Engineer: The target is RelE, the toxin of a bacterial addiction module, and the binder is a 71-residue minibinder.

Target sequence: MAFQVELHPEAVRDFDALDGSVQKEVAKKIDALSENPFLGKPLGNKLGMDLTGFFKLYAARKKYRIVYRLLKDRLEVVEIIGIGKREKEKIYKLIVRRLQDLNNTL

Starting binder: SSEAEKALATRQGRRHLASFAFAISLARRKGFSREEFADVADEFEEYQAAFERFLRTGDVDRFRRWFRSLN

Here is the predicted structure of the unmutated complex.
């Protein structure tokens, strides 16, 4: 049951900036998502930010979050929108900003 | 204003339920077991119950407080 995983361009930069050991742990979780994207916890409205349709998955001993969605128009595709340290709502604010740019249609 | 708030919450709730339904339908079509998508399915059931209560009572504030309390 394999899903294709695509990283948003900003998420590629997030991934590339990770320390090597963290990067390997995140890569393992991304591979796990390609096999089961329902491992993550659904997001909804978080602190007034509408994240309906997105999921979070912890990585690197719960120090990092991977935020992703399932694409409706390209079934079997998991799109990773952001990767960041678990620091309160910081990653969610970043995701909302990325979705509000030219690439956000939801 | 009160009717506009109810209409907005209704539209938002239906969109959120549709998002859950899409994910669950995909999981079932791909042959995942209930255990493999339990977190999604459980949250769908809780949200659906809360939304149904909102539709019956019209209590937007209670529904939105409940929804914001989710992790």
């Amino acid at each position: 049951m394999a899903f294709q995983v695509e990283l948003h361009p900003e998420a590629v930069r997030d991934f590339d900036a990770l320390d090597g050991s963290v990067q390997k742990e995140v890569a393992k979780k991304i591979d796990a998502l390609s096999e089961n994207p329902f491992l993550g916890k659904p997001l909804g409205n978080k602190l007034g930010m509408d994240l309906t349709g997105f999921f979070k998955l912890y990585a690197a001993r719960k120090k990092y979050r991977i935020v992703y969605r399932l694409l409706k128009d390209r079934l079997e595709v998991v799109e990773i929108i952001g990767i960041g340290k678990r620091e309160k709502e910081k990653i969610y604010k970043l995701i909302v900003r990325r979705l509000q740019d030219l690439n956000n249609t939801l | 204003s009160s009717e506009a708030e109810k209409a907005l919450a209704t539209r938002q709730g239906r969109r959120h339920l549709a998002s859950f339904a899409f994910a669950i339908s995909l999981a079932r079509r791909k042959g995942f077991s209930r255990e493999e998508f339990a977190d999604v399915a459980d949250e769908f059931e809780e949200y659906q119950a809360a939304f149904e209560r909102f539709l019956r009572t019209g209590d937007v504030d209670r529904f939105r407080r409940w929804f914001r309390s989710l992790n």

What does the site look like?

Analyst: It is mostly loops, notably the target's stretch from Asn36 to Gly53, with Phe38 and Pro42 offering nonpolar surface. The binder meets it with three helices. Every structure and effect here is a computer prediction, not a measurement.

Engineer: Each round alters the working design, the best binder so far. How is the thermodynamic favourability of binding affected by F37M?

Analyst: It is predicted to fall sharply. The binder's Phe37, in helix 2, rests against the target's Phe38, and with methionine there is no reliable bound structure. A flexible chain may be a poor substitute for that aromatic ring.

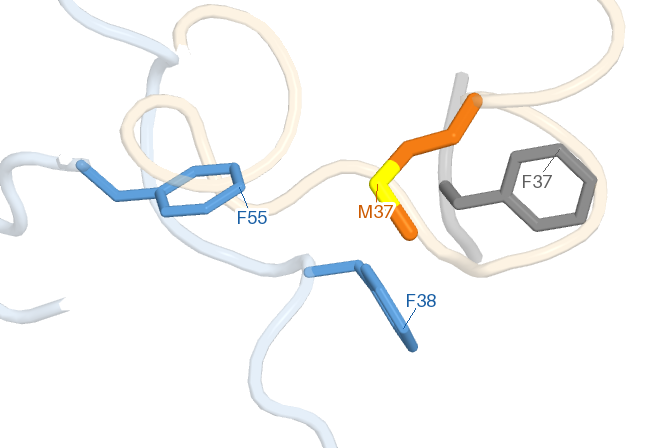
F37M laid onto the earlier pose near the target's Phe38 and Phe55, with the old side chain gray, the new one orange and target residues blue. Dashes in these pictures mark polar contacts in a single prediction; a bond that most other predictions lack is treated as absent in the text.

Engineer: Do H16S, S19N and V40N render the binder less effective?

Analyst: Yes, far less, as modelled. The binder's His16 lies against the target's Thr52, which Ser19 only grazes, while Val40 covers the target's Phe38 and Pro42. Putting polar asparagine on that patch could be costly, but the variant cannot be placed with confidence, and the three effects are inseparable.

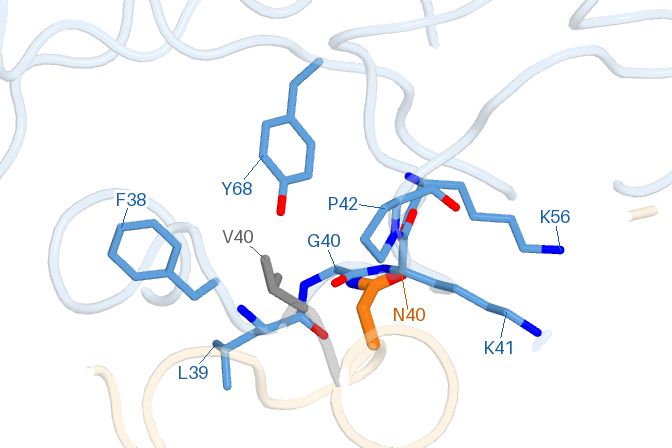
V40N laid onto the earlier pose, with the target's Phe38 through Pro42.

Engineer: Do E36L and F37M leave affinity intact?

Analyst: No, predicted affinity drops steeply, with no trustworthy pose. Beforehand, the backbone of the binder's Glu36 hydrogen-bonds to the target's Asn36. F37M was already very damaging alone, so this says little about leucine at 36.

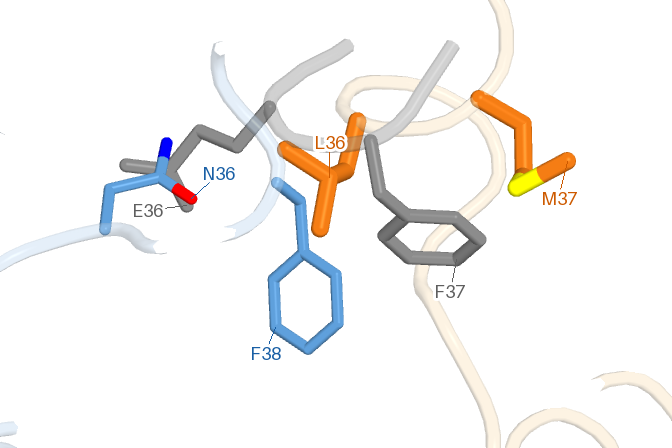
E36L and F37M laid onto the earlier pose, beside the target's Asn36 and Phe38.

Engineer: What do H16F, F22Y and K30H do to the favourability of binding?

Analyst: It goes down in the prediction. All three lie in helix 1, where His16 meets the target's Thr52, Phe22 its Leu70, Lys72 and Leu75, and Lys30 forms a salt bridge with its Glu76. Histidine, shorter and mostly neutral, would probably lose that bridge, though the new geometry is too uncertain to tell.

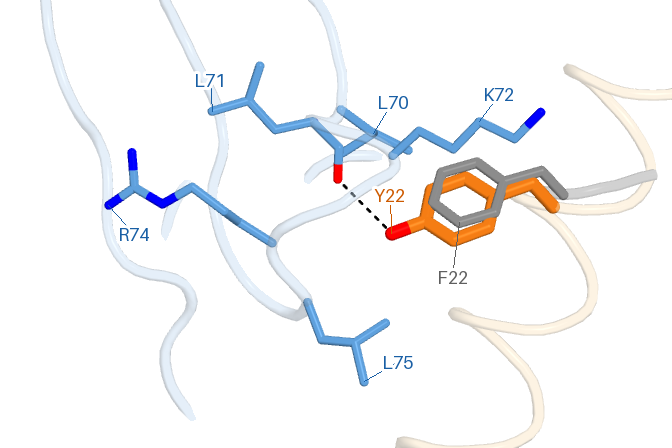
F22Y among the target's Leu70, Lys72 and Leu75.

Engineer: Is the binder less effective with F20I and A27Q?

Analyst: Yes, it is expected to be much less effective. In helix 1, Phe20 sits on the target's Pro42 and Ala27 on its Phe38. Glutamine may be too large and polar for alanine's place, but no dependable complex emerges, and either change could be responsible.

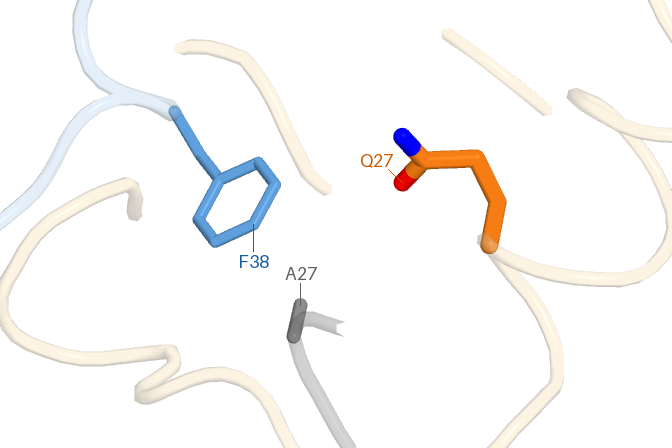
A27Q laid onto the earlier pose, next to the target's Phe38.

Engineer: Does D39N leave affinity where it was?

Analyst: No, predicted affinity actually increases, and D39N enters the working design. Asp39, in the binder's helix 2, had no stable partner, whereas asparagine hydrogen-bonds to the backbone of the target's Leu39 and Gly40. Its amide can donate hydrogen bonds, which aspartate cannot, and that plausibly explains the gain. The binder's His16 also gains a hydrogen bond to the target's Thr52.

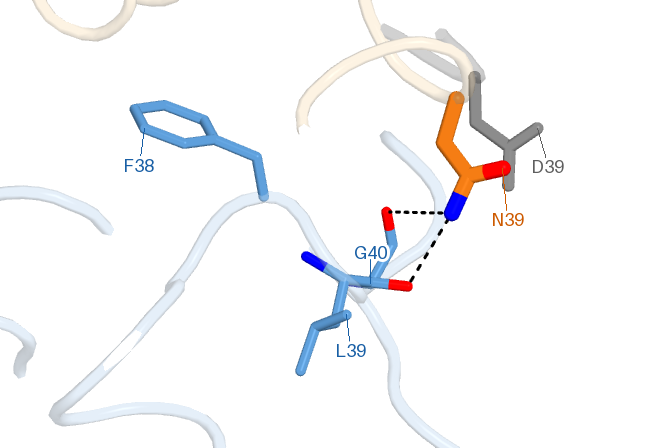
D39N beside the target's Phe38, Leu39 and Gly40.

Engineer: How does binding favourability respond to R15Y and E36R?

Analyst: It is computed to drop heavily, leaving no credible pose. Tyrosine lacks the charge that pairs the binder's Arg15, in helix 1, with the target's Asp50, and E36R reverses a charge beside the target's Asn36. Either might contribute.

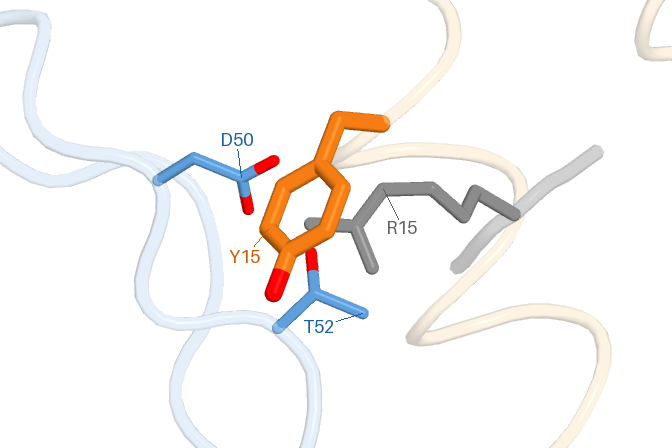
R15Y laid onto the earlier pose, near the target's Asp50 and Thr52.

Engineer: Do S19T and K30M make the binder less effective?

Analyst: Yes, modelled binding is weaker. The binder's Ser19 now hydrogen-bonds to the backbone of the target's Gly53, where threonine merely packs. Methionine at 30 touches the target's Met1, Phe3 and Glu76 but forfeits the salt bridge. Extra packing apparently fails to repay the lost polar interactions.

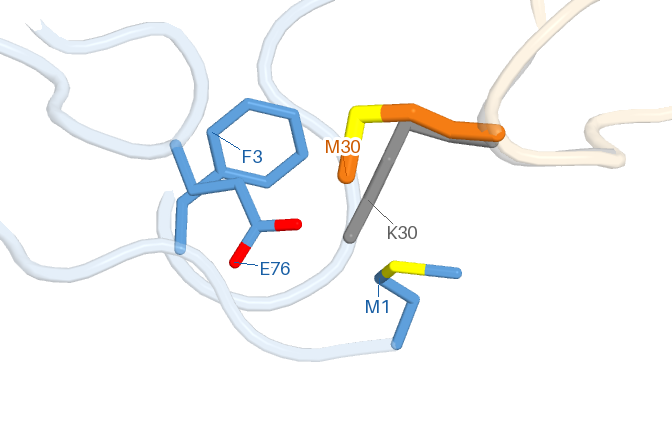
K30M with the target's Met1, Phe3 and Glu76.

Engineer: Is affinity preserved with K30V and E36H?

Analyst: No, a large loss is predicted. Valine cannot form the salt bridge to the target's Glu76, and histidine replaces the glutamate beside its Asn36. Without a reliable structure, the missing bridge is only a suspect.

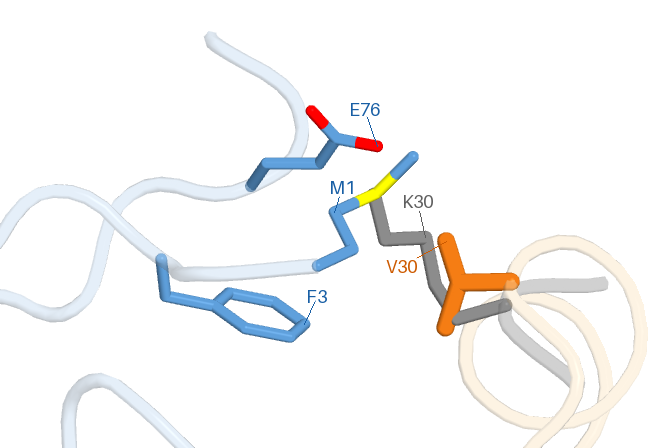
K30V with the target's Met1, Phe3 and Glu76.

Engineer: How is favourability affected by F67E and R68D?

Analyst: It is predicted to go up, so both are kept. In helix 3, Phe67 lay against the target's Gly44 and Asn45, and glutamate now hydrogen-bonds to that asparagine. Arg68 had no lasting contact, but aspartate packs against the target's Leu47 and bonds to its backbone, while its own backbone bonds to the target's Lys46. Acidic residues may suit this lysine-bearing loop, though the credit belongs to the pair.

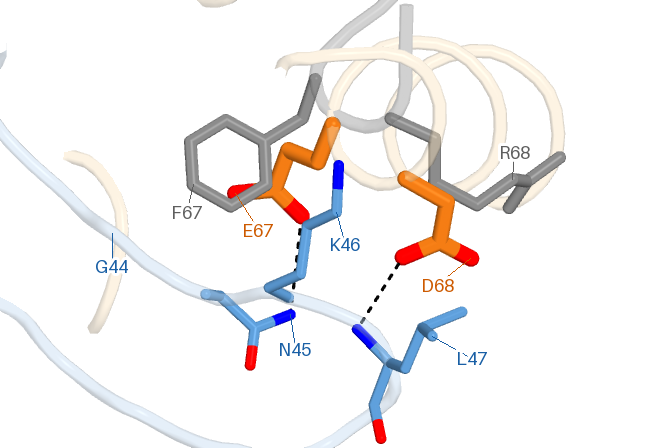
F67E and R68D along the target's Gly44 through Leu47.

Engineer: Do R15M and R64G render the binder less effective?

Analyst: Yes, far less, by prediction. Methionine at 15 still touches the target's Thr52 but loses the salt bridge to its Asp50. The binder's Arg64 only brushed the target's Asn45, yet glycine could loosen helix 3, which would fit the hydrogen bonds lost by the binder's Glu67 and Asp68.

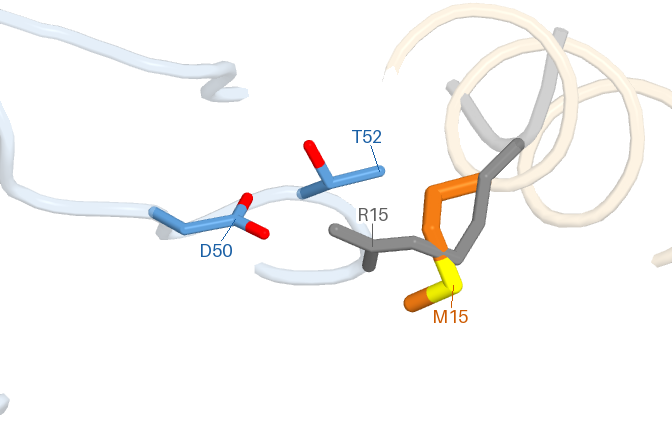
R15M near the target's Asp50 and Thr52.

Engineer: Does R29M leave affinity intact?

Analyst: Yes, computed affinity is about the same. Arg29, in helix 1, hardly reaches the target's Leu75, and methionine finds no steady partner, so little seems at stake. The working design keeps arginine.

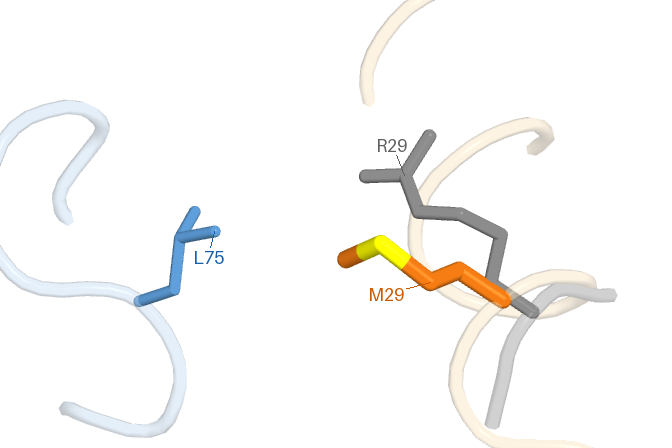
R29M near the target's Leu75.

Engineer: What happens to favourability with F22W, L70H and N71W?

Analyst: It rises in the prediction, and all three carry forward. Tryptophan at 22 lies against the target's Leu70 and Lys72, where phenylalanine met its Lys72 and Leu75. In the binder's tail, His70 gives up a backbone hydrogen bond to the target's Lys46. Position 71 shifts its own backbone bond from the target's Lys56 to Lys46, and its new ring spreads along the target's Pro42 through Lys46. Broader packing may help, but no change is isolated.

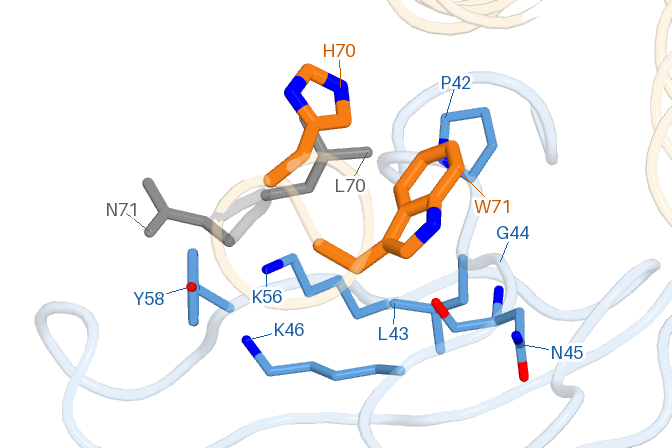
N71W and L70H with the target's Pro42 through Lys46 and Lys56.

Engineer: Is the binder less effective after F20S, A27L and E67N?

Analyst: Yes, modelled binding is much weaker. Serine at 20 scarcely reaches the target's Pro42, while leucine at 27 still meets its Phe38, perhaps crowding it. Asparagine at 67 bonds to the backbone of the target's Asn45, and the binder's Asp68 loses hold of the target's Leu47. Lost nonpolar packing is one plausible cause.

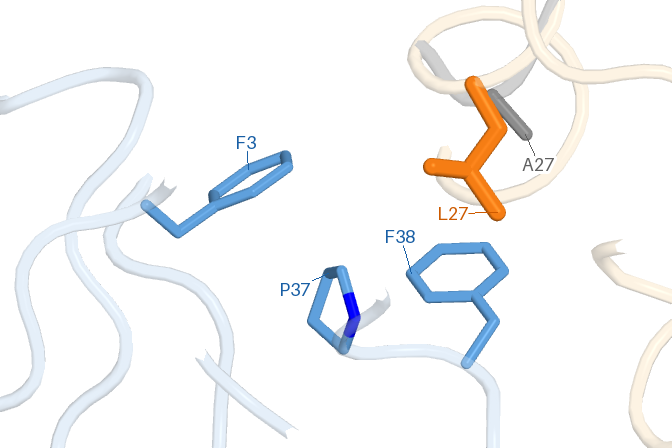
A27L beside the target's Phe3, Pro37 and Phe38.

Engineer: Does F20L leave affinity unchanged?

Analyst: No, it is expected to increase, and leucine joins the working design. It covers the target's Pro42 as phenylalanine did, while the binder's Trp71 trades that proline for the target's Tyr92. A smaller hydrophobic group may fit more comfortably, but the contacts offer no clear explanation.

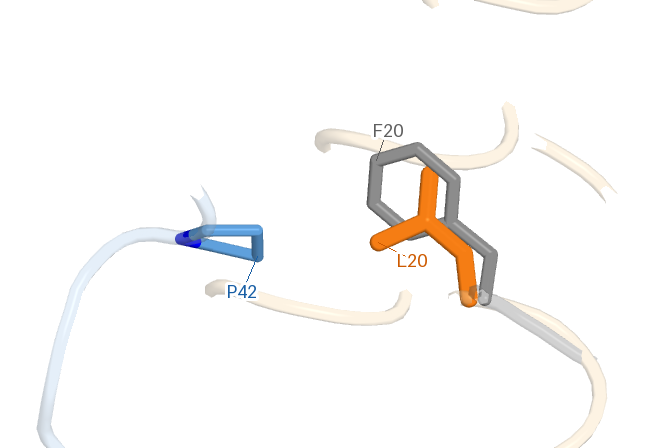
F20L against the target's Pro42.

Engineer: How does W71Q affect the favourability of binding?

Analyst: It is essentially unaffected in the model, so tryptophan stays. Glutamine retains contact with the target's Lys46 but not its Leu43 or Tyr92, suggesting that the ring's extra packing is dispensable.

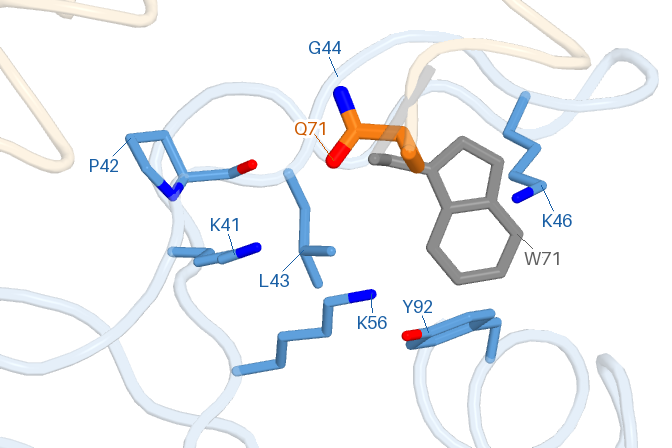
W71Q near the target's Leu43, Lys46 and Tyr92.

Engineer: Does S69T make the binder less effective?

Analyst: No, it is predicted to be about equally effective, and the change is not adopted. Ser69, in helix 3, only skims the target's Lys46, and threonine makes no stable contact. Neighbouring contacts shift without evident benefit.

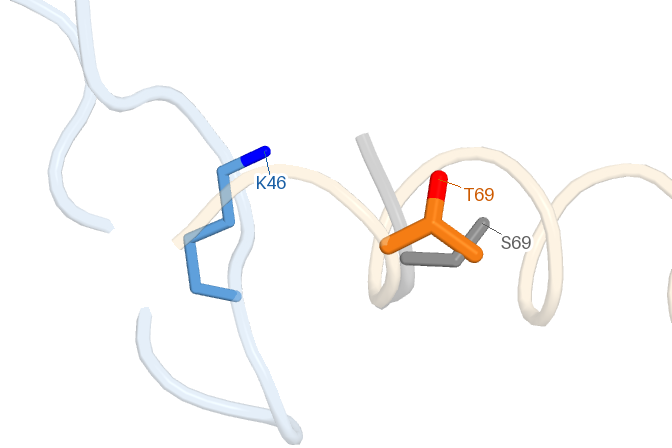
S69T near the target's Lys46.

Engineer: Does affinity stay intact with A21E, H70N and W71D?

Analyst: Yes, predicted affinity holds, and the working design stands. Binder position 21 stays off the target and 70 remains marginal. Aspartate at 71 exchanges much of tryptophan's packing for salt bridges to the target's Lys56 and Arg65 and a hydrogen bond to its Tyr92, seemingly an even trade.

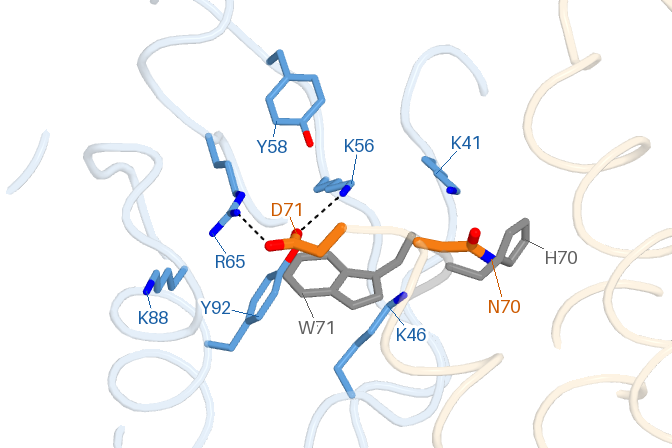
W71D and H70N, with the old binder laid onto the new pose, near the target's Lys56, Arg65 and Tyr92.

Engineer: How is favourability affected by W71D alone?

Analyst: It is computed to be much the same, so tryptophan remains. Here aspartate forms salt bridges with the target's Lys46 and Lys56. Its varying partners suggest an adaptable tail, where charge pairing can stand in for packing.

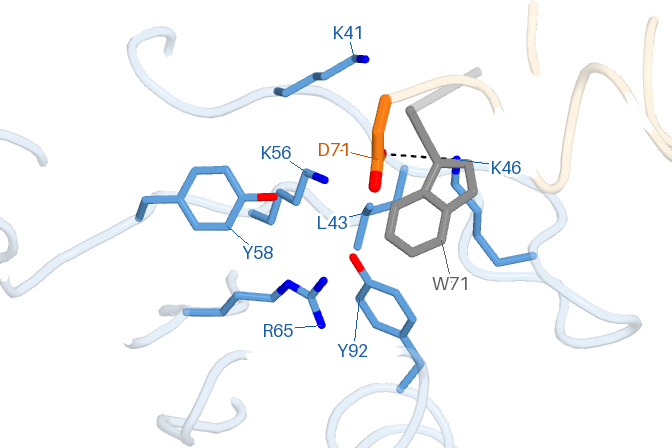
W71D among the target's Lys41, Lys46 and Lys56.

Engineer: Which design comes out best overall?

Analyst: The one carrying F20L, F22W, D39N, F67E, R68D, L70H and N71W. It is predicted to bind far better than the start, with a confidently modelled interface.

Its sequence: SSEAEKALATRQGRRHLASLAWAISLARRKGFSREEFANVADEFEEYQAAFERFLRTGDVDRFRRWEDSHW

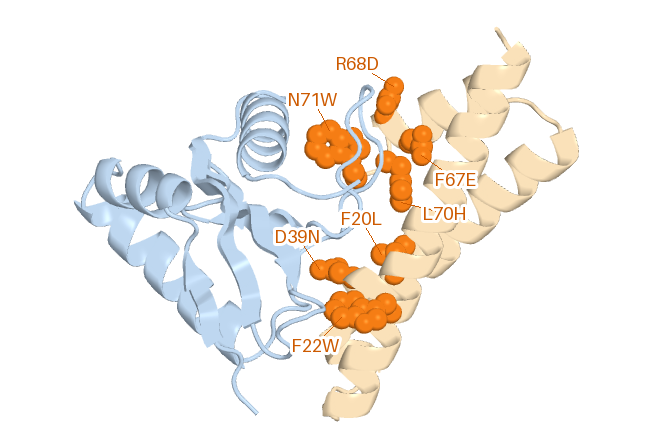
The whole final complex, with the target pale blue, the binder pale orange and side chains that differ from the start as orange spheres.

Engineer: What does this target want from a binder?

Analyst: The predictions favour a nonpolar centre, with the binder's Leu26, Ala27, Phe32, Phe37 and Val40 around the target's Phe38. Single changes support phenylalanine over methionine at 37, leucine over phenylalanine at 20 against the target's Pro42, and asparagine over aspartate at 39 for bonding to the target's backbone.

Around that centre, they favour positive charges at binder positions 15 and 30, facing the target's Asp50 and Glu76, acidic residues at 67 and 68 along its Asn45 to Leu47, and tryptophan at 22. Those preferences come from grouped changes, so they are less certain, as is the case against bulk at 27, polar residues at 20 or 40, and glycine in helix 3. Binder positions 29, 69 and 71 tolerate some variation. Above all, the predictions argue against disturbing the packing around the target's Phe38 or giving up either salt bridge.